The target is the bacterial HTH-type transcriptional regulator CymR.

Target sequence: MKISTKGRYGLRAMIDLATYGTSDAPVFLSDIAKRQGISEKYLEHIFGLLHRAGLVKALRGRKGGYLLTRLADAITLNEIITVLEGPCNLVDCVTDTTACPKIDTCVTREIWSMLGSKIEEALNDLTLASLAERQMQKTQHDMPMYYI

Starting minibinder: SIKEVLKALYKKFDQGDKDGAAAEFFFLAAQDPEYRKRLLKFMEENADDGPNKETIQKLIKLVKDPNADLDDVLDLAEDLDPPLTRKFMESLLQ

Predicted complex (target, then binder):
């Protein structure tokens, strides 16, 4: 299993939104793009996917900024990754019973299914809030400057 | 212009600050009718021998399919070897 650029960027963008946004203070796409070093047009595409999945909402159109649709503590990493990458399947025969003619007698399919479930469990144990908190601690380790 | 954005992404890729610059590049290029046409032509020219042959042949089929999801195309393209990726980017910017 390999995480695509879309998956990596989408997760970083969601963490950024959770870090810099509040329930009433939307985050502009242009600010996320600038902080993350992602082209704004590609990030628009990613946020389109996230919006259609119901993870984010646009306030007064896309240029008014984005908010999470739920508390960051209620959003799991598994939900985000599934929207961006699809289900965590190691082989096609786990989800498509027509993918292999030996599916009814194949013991290795059981191993792939079990590993996929363990990956899903690990991703369900991680909340967006916990990742945003960890990210904030890493980027705010140094004291802010208080003078010009 | 789209060409200036593509040049900036190429510079990021070329200077070793790659991150997702190639995926961003091809996403933007694939949405422009002229660059998309050039990309398909370069893929067909490089569908011969080599370690990327199978991946390129799959990409050509996906790019030609009007029902194909662009994200599936880009995900498969991330399997290309970096030298070939660089060659495609340079060829598109001529």
């Amino acid at each position: 299993m390999k995480i695509s650029t879309k998956g990596r960027y989408g997760l970083r963008a969601m963490i950024d939104l959770a870090t810099y946004g509040t329930s009433d203070a939307p985050v502009f796409l242009s600010d996320i793009a600038k902080r993350q070093g992602i082209s704004e047009k590609y990030l628009e595409h990613i946020f389109g996917l996230l919006h259609r999945a119901g993870l984010v909402k646009a306030l007064r159109g896309r240029k008014g900024g984005y908010l999470l649709t739920r508390l960051a503590d209620a959003i799991t990493l598994n939900e985000i990754i599934t929207v961006l990458e699809g289900p965590c399947n190691l082989v096609d025969c786990v989800t498509d019973t027509t993918a292999c003619p030996k599916i009814d007698t194949c013991v290795t399919r059981e191993i792939w299914s079990m590993l996929g479930s363990k990956i899903e469990e690990a991703l369900n144990d991680l909340t967006l809030a916990s990742l945003a908190e960890r990210q904030m601690q890493k980027t705010q380790h140094d004291m802010p400057m208080y003078y010009i | 212009s789209i060409k200036e954005v593509l040049k900036a992404l190429y510079k990021k890729f070329d200077q070793g600050d790659k991150d997702g610059a190639a995926a961003e590049f091809f996403f933007l290029a694939a949405q422009d009718p002229e660059y998309r046409k050039r990309l398909l032509k370069f893929m067909e020219e490089n569908a011969d021998d080599g370690p990327n042959k199978e991946t390129i042949q799959k990409l050509i089929k996906l790019v030609k399919d009007p029902n194909a999801d662009l994200d599936d195309v880009l995900d498969l393209a991330e399997d290309l070897d970096p030298p070939l990726t660089r060659k495609f980017m340079e060829s598109l910017l001529q």

All structures and binding effects described here are computer predictions, not measurements.

## Round 1

Q: In the binder's second helix, Ala23 rests against target Thr5, and Phe27 against target Lys41, Tyr42 and His45. Glu24 hydrogen-bonds to target Tyr9 and Ser39 and lies along Ile38 and Tyr42. What does Ala23His/Glu24Asp/Phe27Met do?

A: It brings a large predicted loss, with no reliable binding pose. Histidine may crowd Thr5, aspartate may fall short of its partners, and methionine lacks a flat ring.

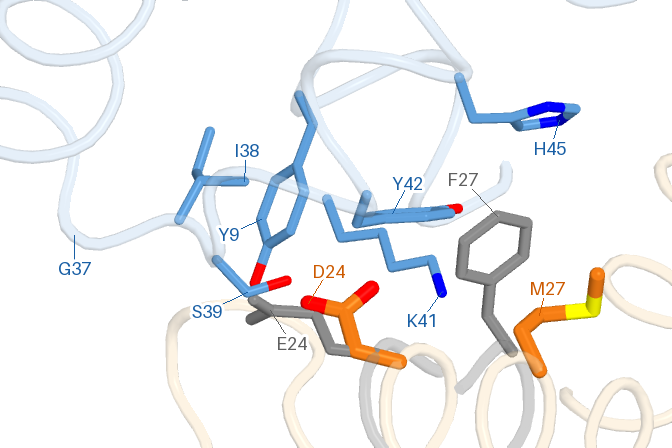
Glu24Asp and Phe27Met laid onto the parent's pose near target Tyr9, Ser39 and Tyr42, with old side chains gray, new ones orange and target residues blue. Only one of the repeated predictions is pictured each time, with dashes for its possible hydrogen bonds; the discussion ignores those that don't recur across predictions.

## Round 2

Q: Binder Phe27 and Leu28 both lean on target Lys41. How does Phe27Tyr/Leu28Arg fare?

A: Predicted affinity is far lower, and the binder's placement becomes uncertain. Arginine could repel Lys41, or tyrosine's hydroxyl may not fit.

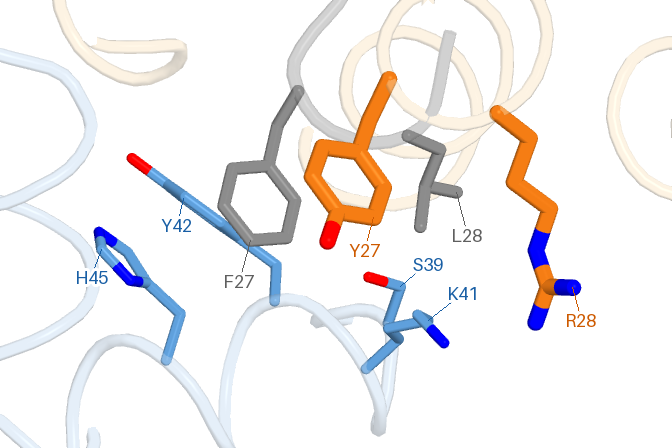
Phe27Tyr and Leu28Arg with target Ser39, Lys41, Tyr42 and His45.

## Round 3

Q: Phe27Thr/Asp75His/Glu78Asn changes the binder's ring beside target Tyr42 and two acids in its fifth helix. Asp75 sits near the like-charged target Glu85, and Glu78 hydrogen-bonds to target Thr5. What follows?

A: The variant comes out far behind in the prediction, without a trustworthy pose. Losing the ring and shortening residue 78 probably outweigh any relief of charge repulsion.

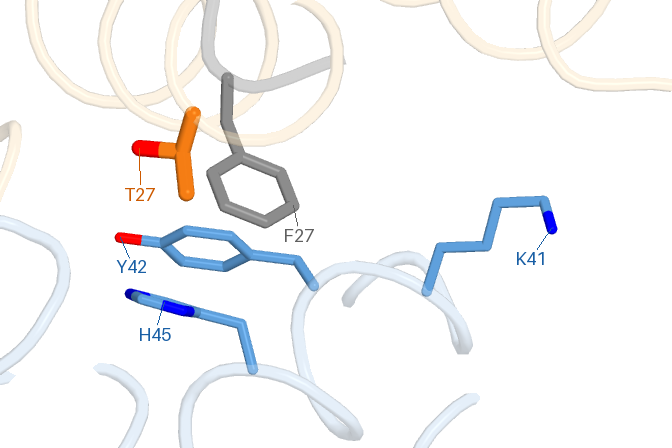
Phe27Thr with target Lys41, Tyr42 and His45.

## Round 4

Q: Binder Ala21 grazes target Tyr9, while Asp71 forms a salt bridge with target Lys6 and a hydrogen bond with His45. What is the effect of Ala21Asp/Asp71Asn?

A: It is computed to be highly unfavorable, and no convincing complex emerges. Neutral asparagine cannot keep the salt bridge, a plausible cause, though the new charge at 21 may also matter.

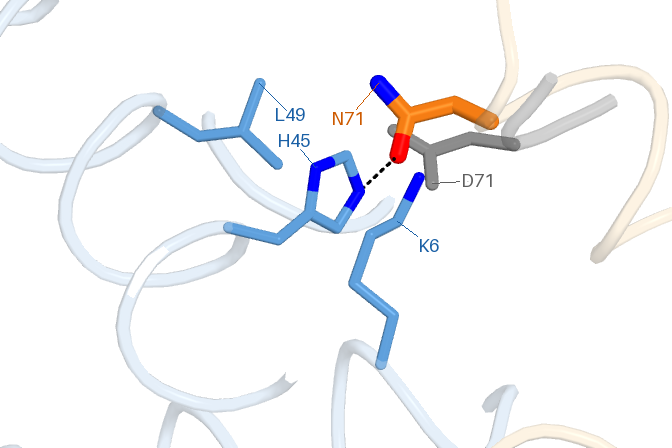
Asp71Asn with target Lys6, His45 and Leu49.

## Round 5

Q: What happens with Phe27Val/Leu28Val/Asp75Gln, which shrinks the binder's side chains against target Lys41 and neutralizes the acid near target Glu85?

A: It is predicted to weaken binding greatly, leaving the pose unresolved. Valines likely cover too little of the target, and they suit helices less well. Any effect of Gln75 is hidden.

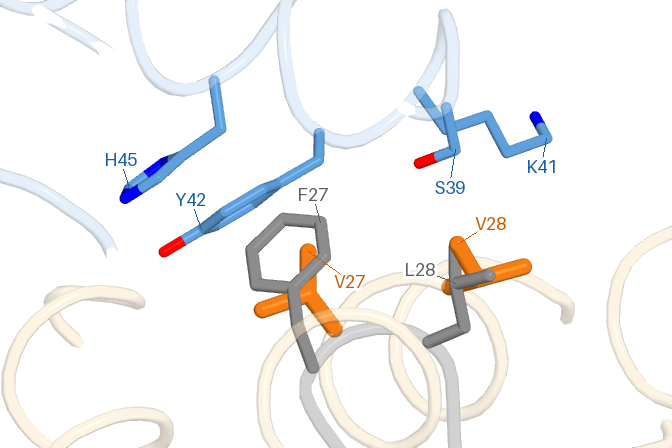
Phe27Val and Leu28Val with target Ser39, Lys41, Tyr42 and His45.

## Round 6

Q: Binder Gly20, in a loop, hydrogen-bonds through its backbone to target Tyr9. Leu28 meets target Lys41, which Gln31 just brushes. How does Gly20Thr/Leu28Asn/Gln31Asn compare with the parent?

A: The predicted loss is large, with no dependable pose. Threonine may distort a loop that needs glycine's flexibility, and asparagine is a poor substitute for leucine's nonpolar surface.

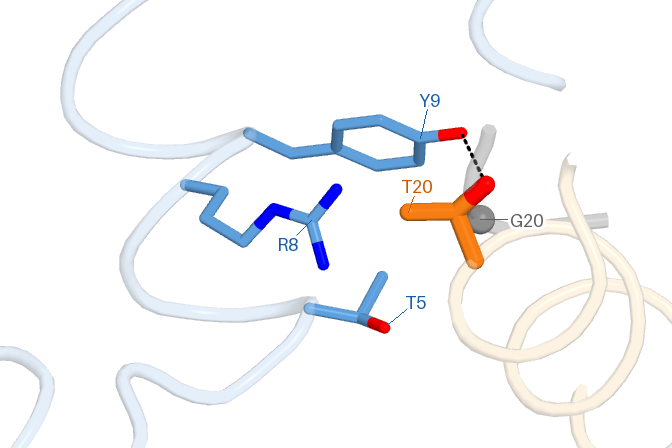
Gly20Thr with target Thr5, Arg8 and Tyr9.

## Round 7

Q: Binder Asp71 pairs with target Lys6 and His45, Glu78 hydrogen-bonds to the side chain and backbone of target Thr5, and Asp79 forms a salt bridge with target Lys2. What does Asp71Glu/Glu78Asp/Asp79Ser do?

A: Predicted affinity falls sharply. Glu71 keeps the old interactions, but Asp78 only skims target Ser4, and Ser79 has no lasting partner. Binder Asp75 is no longer close to target Glu85, yet this does not compensate. The lost bonds to Thr5 and Lys2 are the likely cause, suggesting that reach matters at 78 and charge at 79.

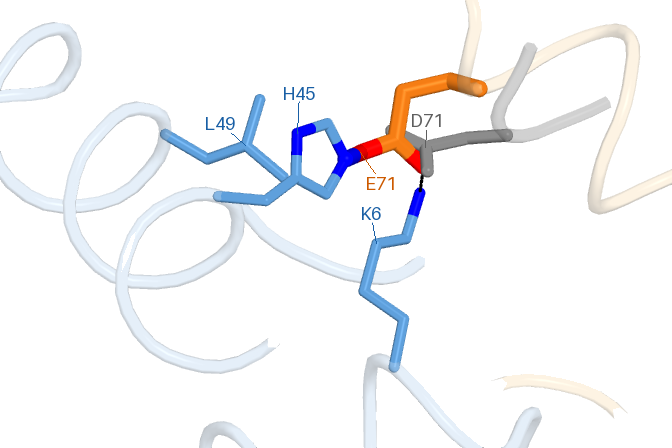
Asp71Glu with target Lys6, His45 and Leu49.

## Round 8

Q: In the binder's fifth helix, Leu70 has no persistent target contact, and Asp75 lies near target Glu85. How does Leu70Ile/Asp75Asn fare?

A: It gives a predicted gain and becomes the parent. Ile70 lightly touches target His45, and Asn75 grazes target Ser4. Asparagine keeps aspartate's size without its charge, which may ease repulsion from Glu85, though either replacement could be responsible.

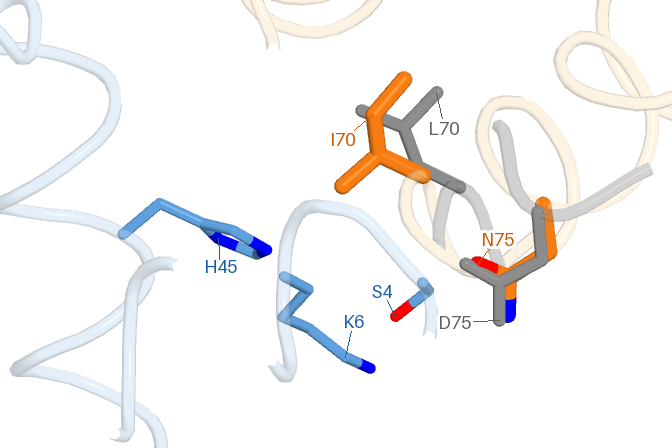
Asp75Asn and Leu70Ile with target Ser4, Lys6 and His45.

## Round 9

Q: Binder Phe27 lies against target Lys41, Tyr42 and His45, and Leu74 just reaches Tyr42. What comes of Phe27Leu/Leu74Glu?

A: The pair is computed to be strongly unfavorable, and the binder finds no clear placement. Leucine may not replace the ring's broad surface, and a charge at 74 may be costly if partly buried.

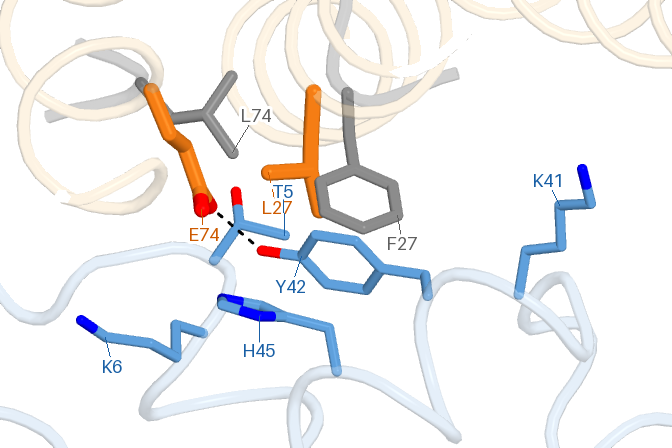
Phe27Leu and Leu74Glu with target Thr5, Lys6, Lys41, Tyr42 and His45.

## Round 10

Q: Ile2, Val5 and Asp14, in the binder's first helix, have no regular contact with the target. Does Ile2Leu/Val5Glu/Asp14Lys matter?

A: Predicted affinity is about the same, and the parent stays. The new residues also keep clear of the target, which probably explains the tolerance. Binder Asp19 loses its backbone hydrogen bond to target Arg8, with no evident net cost.

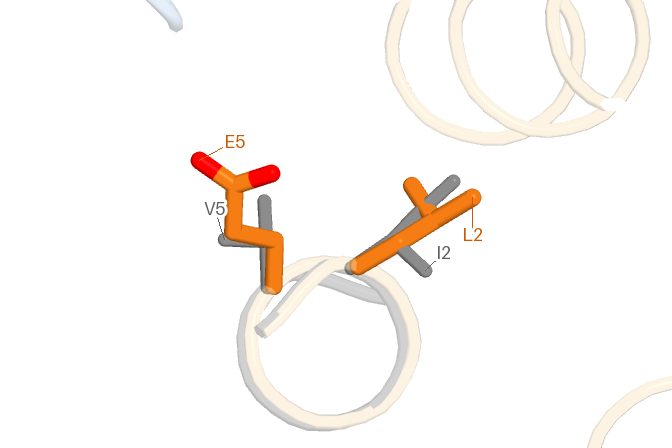
Val5Glu and Ile2Leu, with no target residue near enough to draw.

## Round 11

Q: Binder Asp19 forms salt bridges with target Arg8 and Arg12, Leu28 contacts target Lys41, and Asp71 pairs with target Lys6. What does Asp19Phe/Leu28Ile/Asp71Trp do?

A: It is predicted to weaken binding severely, and no credible pose remains. Bulky, uncharged rings probably leave the target's positive charges without partners. Ile28 cannot be judged separately.

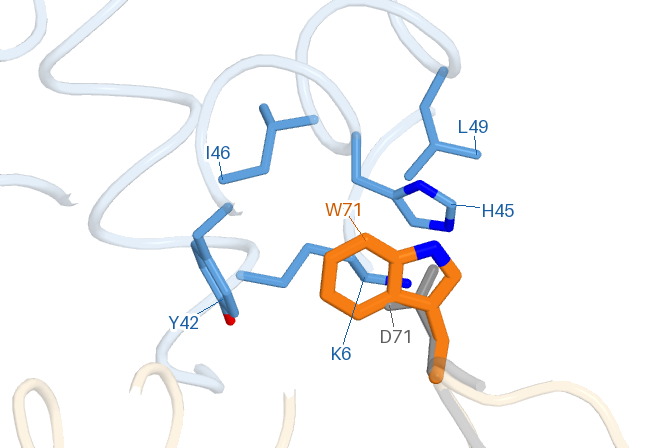
Asp71Trp with target Lys6, Tyr42, His45, Ile46 and Leu49.

## Round 12

Q: Binder Ala21 and Glu24 both touch target Tyr9, Glu24 also bonds to target Ser39, and Asp71 bonds to target Lys6 and His45. How does Ala21Gly/Glu24Asp/Asp71Gly compare?

A: It lands far behind the parent in the prediction, its pose uncertain. As in round 1, Asp24 may be too short. Gly71 offers no charge, and both glycines could loosen their helices.

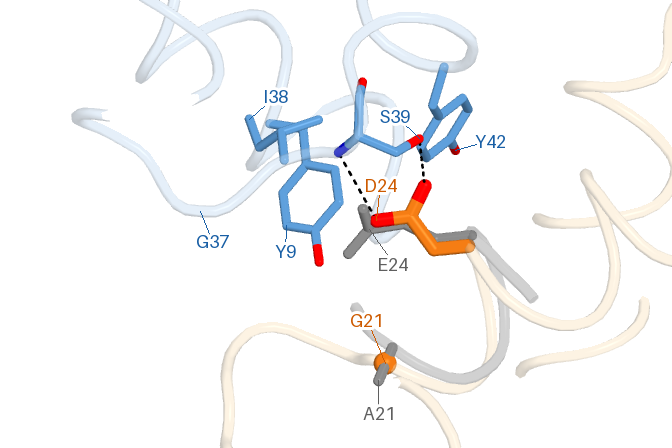
Glu24Asp and Ala21Gly with target Tyr9, Gly37, Ile38, Ser39 and Tyr42.

## Round 13

Q: Binder Phe27 and Asp71 share target His45 as a partner. What is the result of Phe27Tyr/Asp71Gly?

A: A large predicted loss follows, again without a reliable pose. Removing the salt bridge to target Lys6 could be enough to explain it, so tyrosine's own effect remains open, as in round 2.

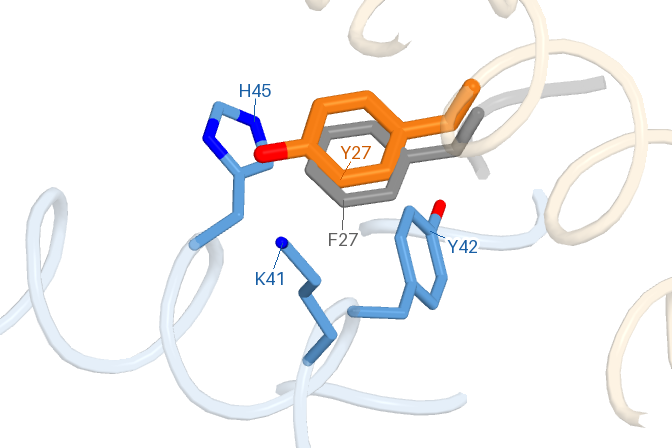
Phe27Tyr with target Lys41, Tyr42 and His45.

## Round 14

Q: In the current parent, binder Gln31 has no stable target contact, and Ile70 brushes target His45. What happens with Gln31Lys/Ile70Leu, which restores the original residue at 70?

A: Predicted affinity is much lower. Neither new residue holds a target contact, and binder Phe27 loses its contact with target Lys41. Lys31 might repel Lys41, or Ile70 may matter more than its light touch suggests. The contacts do not fully explain so large a drop.

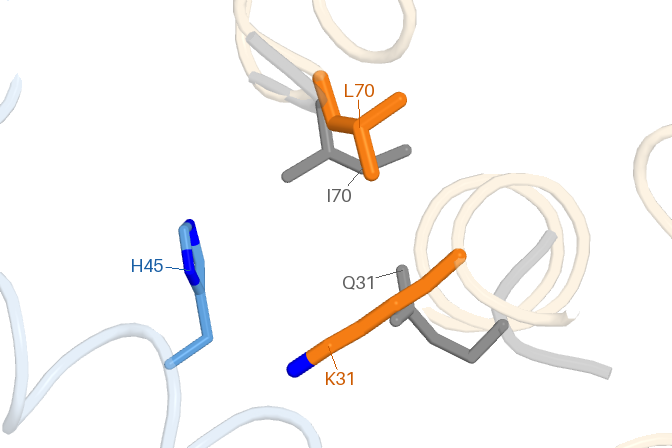
Ile70Leu and Gln31Lys with target His45.

## Round 15

Q: Val5, Ala30 and Leu59, in the binder's first, second and fourth helices, make no sustained target contact. How does Val5Glu/Ala30Leu/Leu59Met fare?

A: It comes out ahead in the prediction and becomes the parent. Glu5 grazes target Lys41 and may add some charge attraction, but it was also present in round 10, which brought no gain. Leu30 and Met59 stay off the target and might adjust the binder's internal packing. The contacts leave the cause unclear.

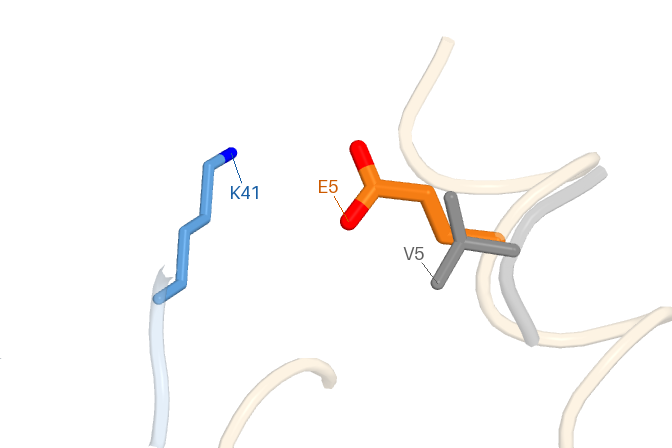
Val5Glu with target Lys41.

## What the predictions favor

The best design carries Val5Glu/Ala30Leu/Leu59Met/Leu70Ile/Asp75Asn, from rounds 8 and 15. It comes out far ahead of the start in the prediction, with a confidently modelled interface that keeps the original main contacts.

Final sequence: SIKEELKALYKKFDQGDKDGAAAEFFFLALQDPEYRKRLLKFMEENADDGPNKETIQKMIKLVKDPNADIDDVLNLAEDLDPPLTRKFMESLLQ

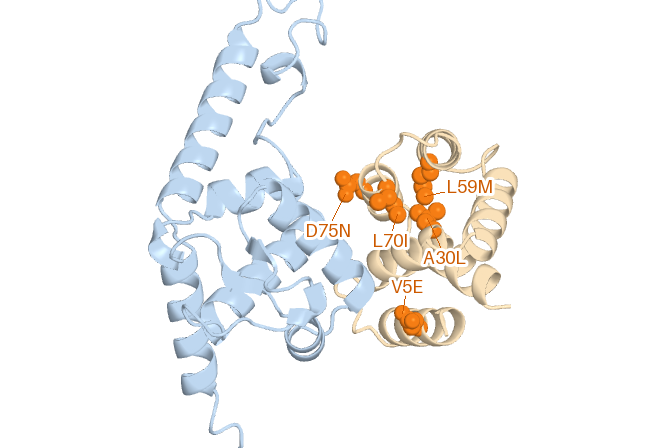
The final complex, with the target pale blue, the binder pale orange and side chains that differ from the start as orange spheres.

The predictions favor acidic binder residues facing the target's positive charges: Asp19 for Arg8 and Arg12, Asp71 for Lys6 and His45, and Asp79 for Lys2. Glutamate at 71 can make the same contacts. Binder positions 24 and 78 appear to need glutamate's length, the former to reach target Tyr9 and Ser39, the latter target Thr5.

The favored packing comes from the binder's Phe27 ring against target Lys41, Tyr42 and His45, with nonpolar Leu28 alongside. Small Gly20 and Ala23 suit the close approach to target Tyr9 and Thr5. Binder Lys12, which was never replaced, hydrogen-bonds to the backbone of target Gly37. At the binder's interface edge, the predictions favor Ile70 together with neutral Asn75.

They argue against shortening the glutamates, removing salt-bridging acids, giving up the ring at 27, or adding positive charge near target Lys41. Since every replacement was tested alongside others, each of these preferences is an inference.